Nanobody variants against small nuclear ribonucleoprotein G

Target, small nuclear ribonucleoprotein G: SCLKNKIDSKLSLKLNGGRHVQGILRGFDPFMNLVIDECVEMATSGQQNNIGMVVMRGNSIIMLEALERV

Starting nanobody: QLQLVESGGGLVQPGGSLRLSCAASGFSFSDYAMAWVRQPHGKGLEYIATIFSFFGTPYYSDSVKGRFTISRDNAKNTLYLQMNSLKPEDTAMYYCARLTAYDGADADYKGQGTQVTVSS

The site lay mostly on the target's strands. The nanobody's CDR2 region covered target residues Arg26 to Val35, while CDR3 ran alongside target Met53 to Arg57. Numbering is sequential along each chain and follows no antibody scheme. All structures and binding outcomes here were predicted, and none was measured. Each design was made by swapping residues in the incumbent, the best binder up to that point.

1. The verdict on p.Ala101Gly was greatly reduced predicted binding. Binder Ala101, in CDR3, had rested against target Arg57, and with glycine there was no reliable model of the complex. Removing the methyl group may have both cost that contact and loosened the loop.

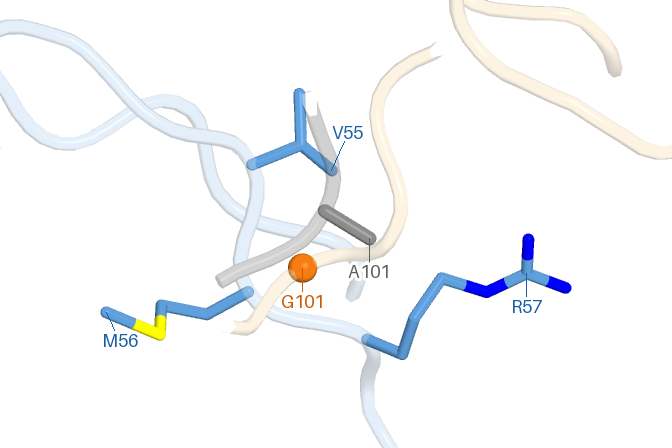
The p.Ala101Gly swap, with the old side chain in gray, the new residue in orange and target Val55, Met56 and Arg57 in blue. The close-ups each come from a single predicted structure, whose polar contacts are dashed; a bond that most other predictions lack is treated as absent in the text.

2. With p.Gly56Arg and p.Tyr102Asn, the binder was predicted to fall far short of the incumbent. In CDR2, Gly56 had only grazed target Phe28 and Asp29, whereas in CDR3, Tyr102 had lain against target Leu15, Arg19, Val21, Glu41, Ile51, Val54 and Met56. The variant could not be placed with confidence. Losing the ring was a plausible cause, but the swaps were not separated.

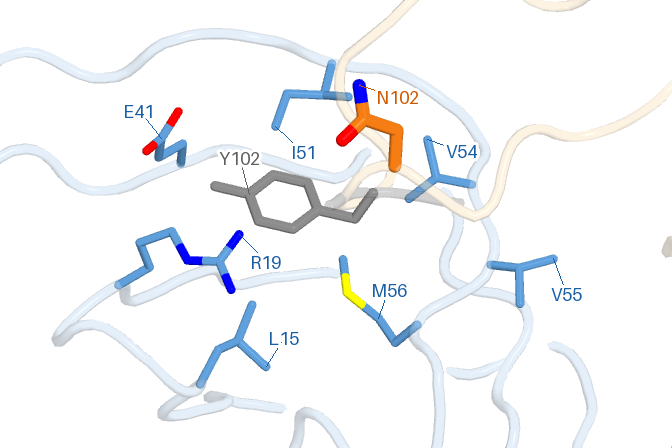
The p.Tyr102Asn swap laid onto the earlier design's pose, near target Leu15, Arg19, Glu41 and Met56.

3. For the binder carrying p.Ala101Phe, predicted association was favored over the incumbent. The ring kept alanine's contact with target Arg57 and also reached target Val55, probably burying more nonpolar surface. Other contacts shifted too: binder Tyr59 gained target Ile7 and Gly27, while binder Tyr102 stopped packing against target Glu41. Phe101 was carried forward.

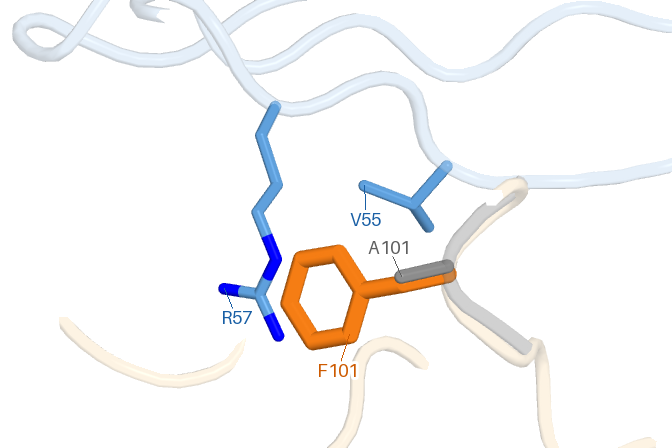
The p.Ala101Phe swap beside target Val55 and Arg57.

4. The call on p.Phe101Asn was reduced predicted binding. Asparagine still met target Arg57 but gave up target Val55, and the salt bridge from binder Asp103 moved from target Arg57 to Arg19. A small polar amide was presumably a poor partner for the valine.

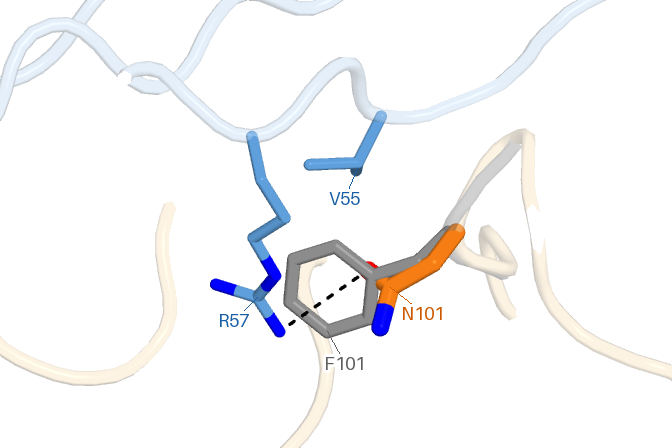
The p.Phe101Asn swap beside target Val55 and Arg57.

5. Assessed with p.Phe101Pro, the binder was predicted to underperform the incumbent badly. Where phenylalanine had covered target Val55 and Arg57, proline gave no trustworthy pose. Both neighboring binder residues had made backbone hydrogen bonds to target Val55, and proline may have distorted that pairing.

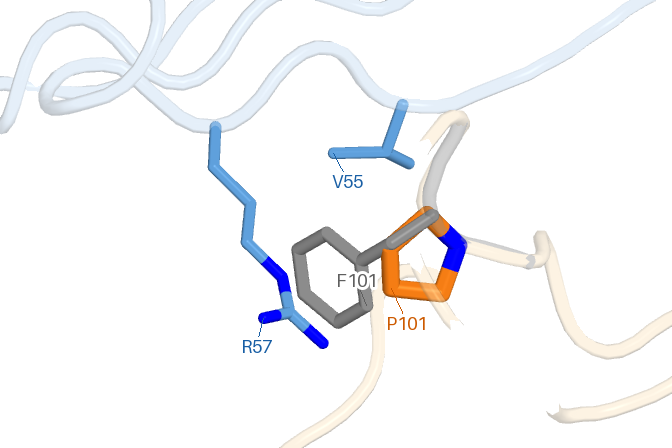
The p.Phe101Pro swap with target Val55 and Arg57.

6. With p.Thr100Arg, modelled association was more favorable than the incumbent's. This CDR3 position kept its backbone hydrogen bond to target Val55, and the longer side chain reached target Val54. Binder Tyr102 also regained its packing against target Glu41, so the benefit may have been indirect. Arg100 joined Phe101 in the incumbent.

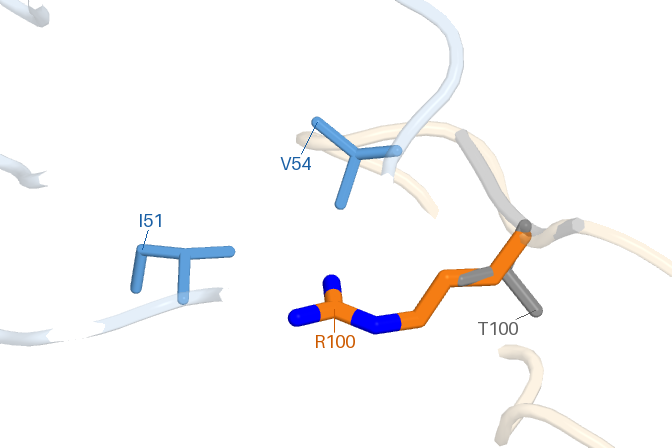
The p.Thr100Arg swap near target Ile51 and Val54.

7. The verdict on p.Phe52Trp with p.Arg100Val was much weaker predicted binding. In CDR2, Phe52 had spanned target Gly27 to Asp29 and Asn33 to Val35. Tryptophan lost target Asn33 and hydrogen-bonded to the backbone of target Phe28, while binder Tyr59 lost its own bond there. Valine gave up target Val54. Either swap could have been responsible.

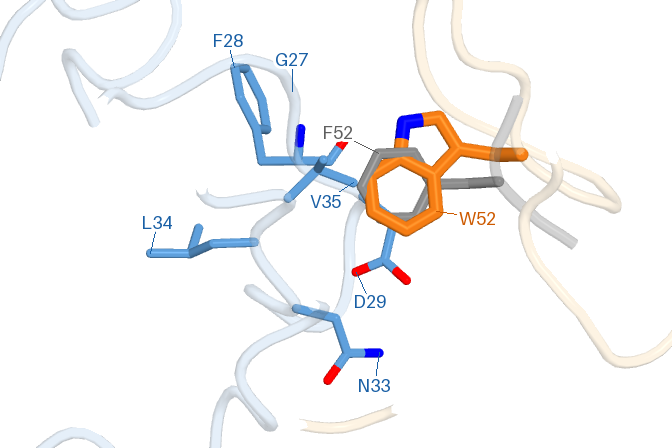
The p.Phe52Trp swap among target Gly27 to Asp29 and Asn33 to Val35.

8. Assessed with p.Arg100Gly, the binder was predicted to perform about like the incumbent. The contact with target Val54 disappeared, but the backbone bond to target Val55 survived, suggesting that arginine's own packing and charge were dispensable. The incumbent kept Arg100.

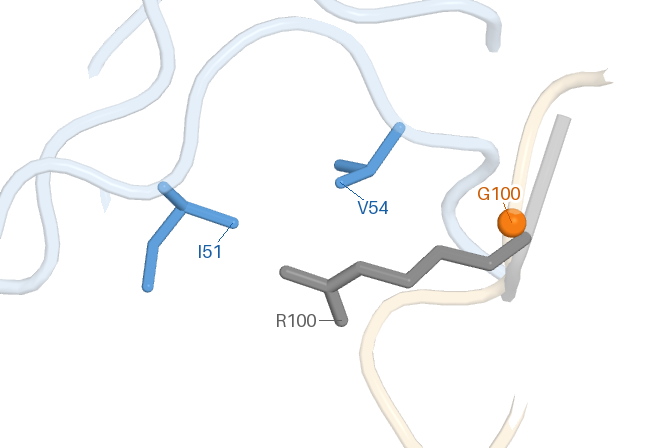
The p.Arg100Gly swap near target Ile51 and Val54.

9. For the binder carrying p.Tyr102Asn alone, predicted association was disfavored relative to the incumbent. Asparagine kept the backbone bond to target Val55 and the contact with Met56, and added a hydrogen bond to the backbone of target Arg57. That apparently did not repay the loss of most of tyrosine's packing and its hydrogen bond to target Glu41.

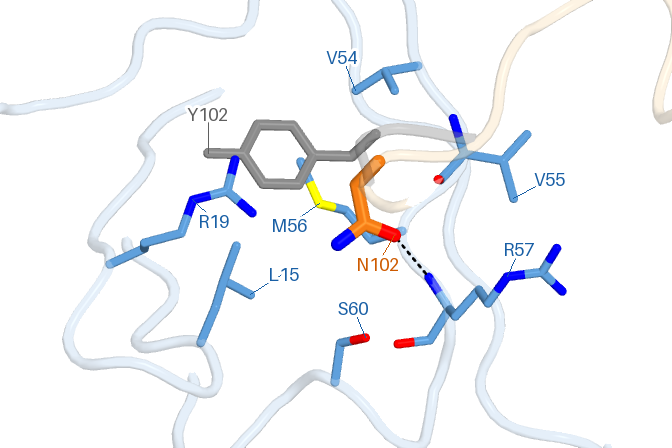
The p.Tyr102Asn swap with target Leu15, Arg19, Val54 to Arg57 and Ser60.

10. The call on p.Phe52Arg was sharply reduced predicted binding. Arginine still touched target Gly27 and Phe28 but lost Asp29 and Asn33 to Val35. It bonded to the backbone of target Phe28, and binder Tyr59 again lost that bond. A long, charged side chain probably suited this partly nonpolar surface poorly.

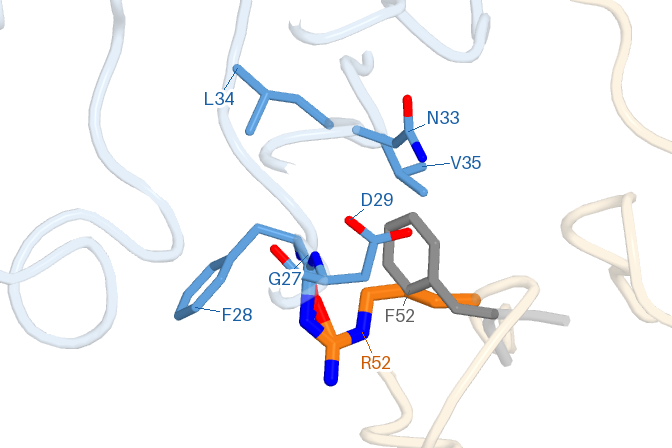
The p.Phe52Arg swap among target Gly27 to Asp29 and Asn33 to Val35.

11. With p.Phe101Trp and p.Tyr102Lys, the binder was predicted to trail the incumbent by a wide margin. Tryptophan added contacts with target Asn33 and Met56. Lysine formed a salt bridge with target Glu41, but lost Val21 and brought its positive charge close to target Arg19. Repulsion may have offset the new contacts, though neither swap was tested alone.

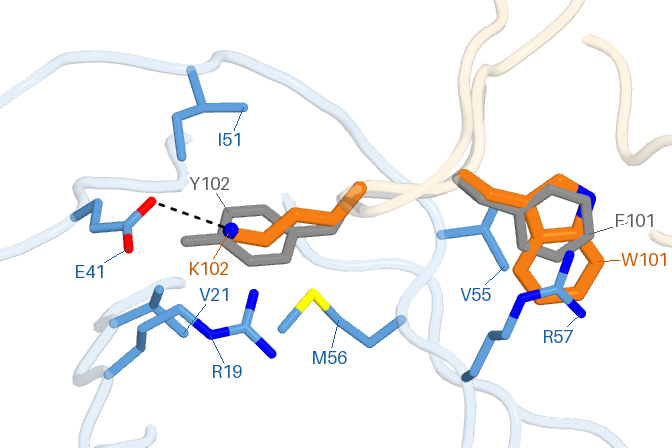
The p.Tyr102Lys and p.Phe101Trp swaps with target Arg19, Glu41, Val55 and Arg57.

12. With p.Tyr102Met, modelled association was less favorable than the incumbent's. Methionine held on to target Ile51, Val54 and Met56 but did not reach Leu15, Arg19, Val21 or Glu41. Hydrophobic character alone seemed insufficient where tyrosine had offered both a broad ring and a polar tip.

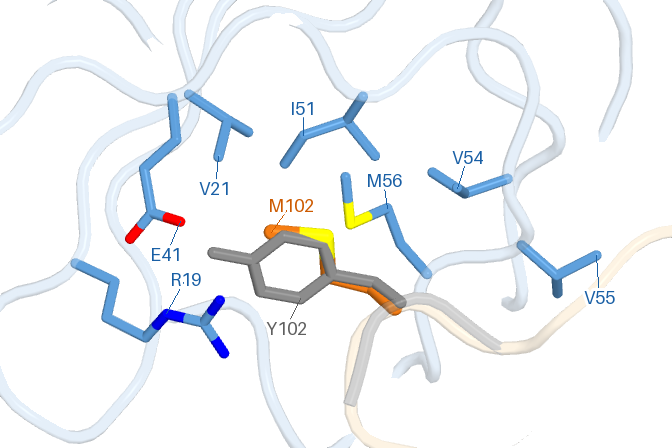
The p.Tyr102Met swap with target Arg19, Val21, Glu41, Ile51 and Met56.

13. The verdict on p.Phe52Thr was essentially unchanged predicted binding. Threonine touched only target Phe28 and Asp29, and binder Tyr59 lost its bond to the target backbone. Since those losses were tolerated, arginine's penalty here more likely came from its charge or length than from the missing ring. Phe52 stayed in the incumbent.

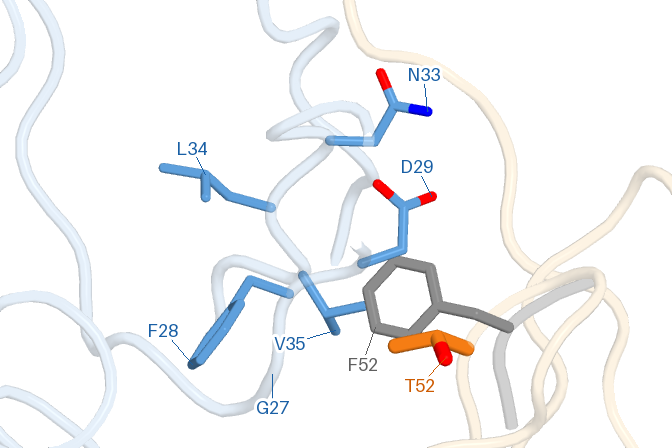
The p.Phe52Thr swap among target Gly27 to Asp29 and Asn33 to Val35.

14. Assessed with p.Arg100Gln and p.Tyr102Ile, the binder was predicted to underperform the incumbent. Glutamine lost target Val54. Isoleucine kept much of tyrosine's packing but lost target Val21 and Glu41, including the hydrogen bond. This agreed with the other tyrosine replacements, although glutamine may have contributed.

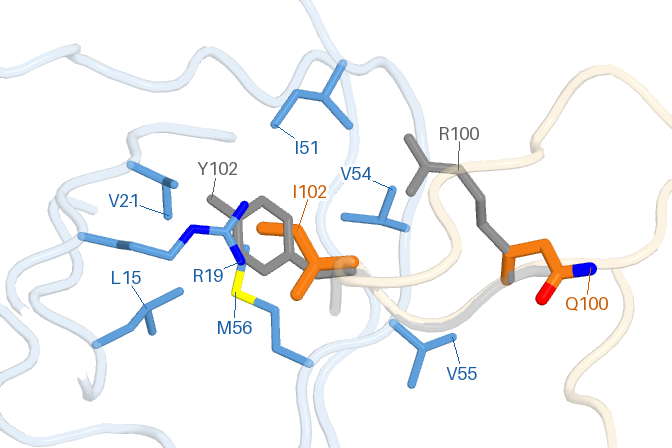
The p.Tyr102Ile and p.Arg100Gln swaps with target Leu15, Arg19, Val21, Ile51 and Val54.

15. For the binder carrying p.Arg100Leu, predicted association was strongly disfavored. Leucine kept the backbone bond to target Val55 and lost Val54, just as glycine had without penalty. This time binder Tyr102 also lost its packing against target Glu41, but the contacts did not explain so large a drop.

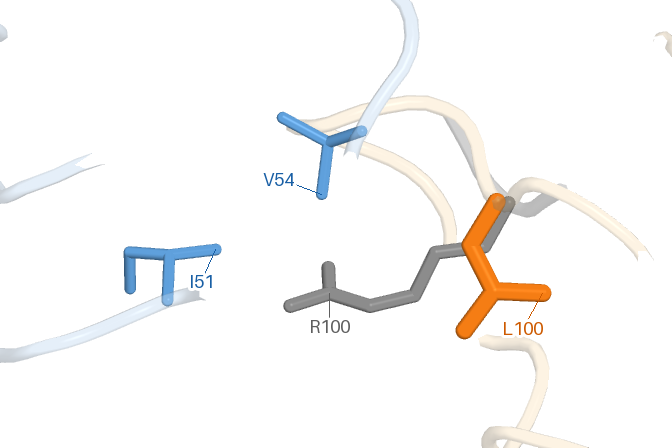
The p.Arg100Leu swap near target Ile51 and Val54.

16. The call on p.Phe101Ile with p.Tyr102Val was far weaker predicted binding. Isoleucine kept target Arg57 but lost Val55, and valine's packing shrank to target Val54 and Met56. The backbone pairing persisted, which suggested that it could not make up for replacing both rings with smaller, branched side chains.

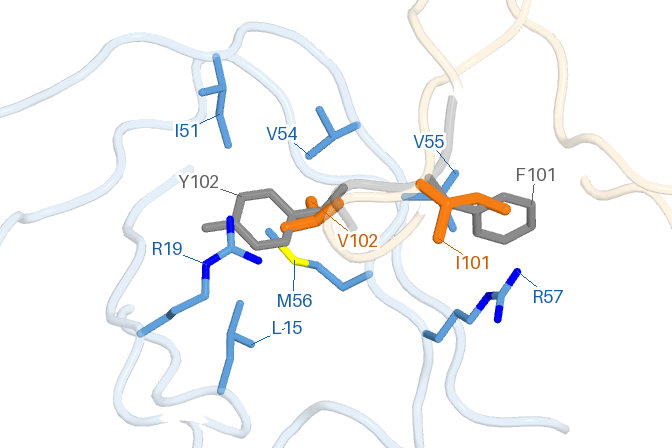
The p.Tyr102Val and p.Phe101Ile swaps with target Leu15, Arg19, Ile51 and Val54 to Arg57.

17. With p.Phe54Ser and p.Asp108Glu, the binder was predicted to outperform the incumbent. In CDR2, Phe54 had leaned on target Phe31, whereas serine only brushed target Asp29. At the end of CDR3, either acid at position 108 merely skimmed target Met53. Binder Tyr59 lost target Gly27 and its bond to Phe28. The contacts did not explain the gain, and both swaps were carried forward with the credit unresolved.

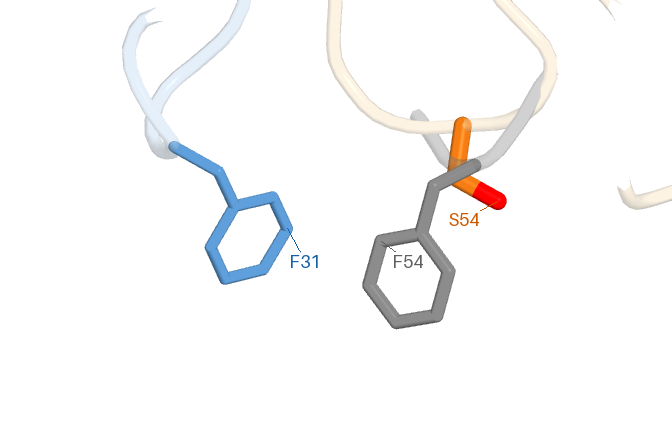
The p.Phe54Ser swap beside target Phe31.

18. For the binder carrying p.Phe101Tyr and p.Glu108Asp, modelled association was less favorable than the incumbent's. Tyrosine met target Val55 and Arg57 as phenylalanine had, the restored aspartate only grazed target Ile51 and Met53, and binder Thr50 lost target Met53. The cost could have come from the added hydroxyl, the shorter acid or both.

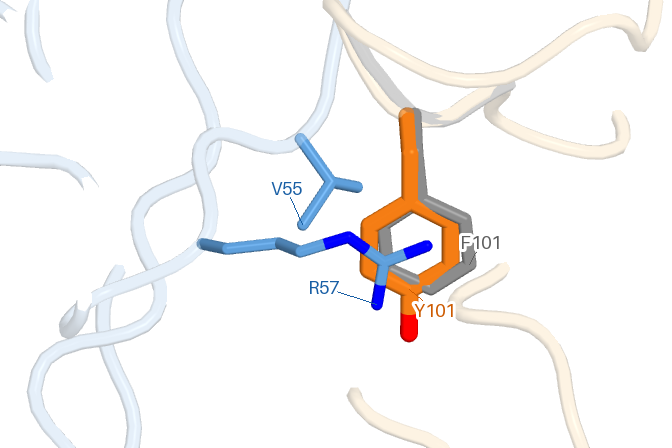
The p.Phe101Tyr swap beside target Val55 and Arg57.

19. The verdict on p.Tyr59Gln was reduced predicted binding. Binder Tyr59, at the end of the CDR2 region, had lain against target Arg26. Glutamine kept that contact and added target Ile7 and Gly27. A flat aromatic face against the arginine may have been worth more than wider contact from a flexible amide.

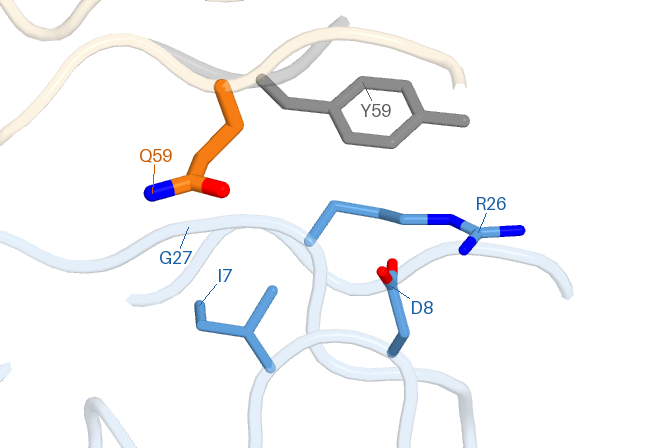
The p.Tyr59Gln swap with target Ile7, Asp8, Arg26 and Gly27.

The best overall was design 17, which carried p.Phe54Ser, p.Thr100Arg, p.Ala101Phe and p.Asp108Glu. It was predicted to bind far better than the starting nanobody, and its interface was modelled with confidence.

Final nanobody: QLQLVESGGGLVQPGGSLRLSCAASGFSFSDYAMAWVRQPHGKGLEYIATIFSSFGTPYYSDSVKGRFTISRDNAKNTLYLQMNSLKPEDTAMYYCARLRFYDGADAEYKGQGTQVTVSS

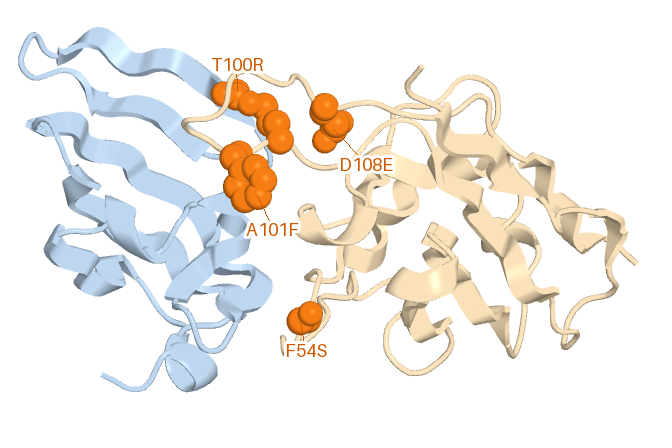
The whole final complex, with the target in pale blue, the binder in pale orange and the side chains that differ from the start as orange spheres.

The predictions favored a CDR3 that paired with target Val55 through the backbone of binder residues 100 and 102 and presented two aromatic rings. Binder position 101 did best with phenylalanine across target Val55 and Arg57. Position 102 did best with tyrosine, which covered the target's hydrophobic patch around Leu15, Val21 and Met56 and, in the final model, hydrogen-bonded to target Arg19 and Glu41. Next to it, binder Asp103 formed a salt bridge with target Arg57. Elsewhere on the binder, the models favored arginine or glycine at 100, phenylalanine or threonine at 52, tyrosine over glutamine at 59, and Ser54 with Glu108 as a pair. They argued against glycine, proline or asparagine at 101, leucine at 100, arginine at 52, and giving up the tyrosine at 102.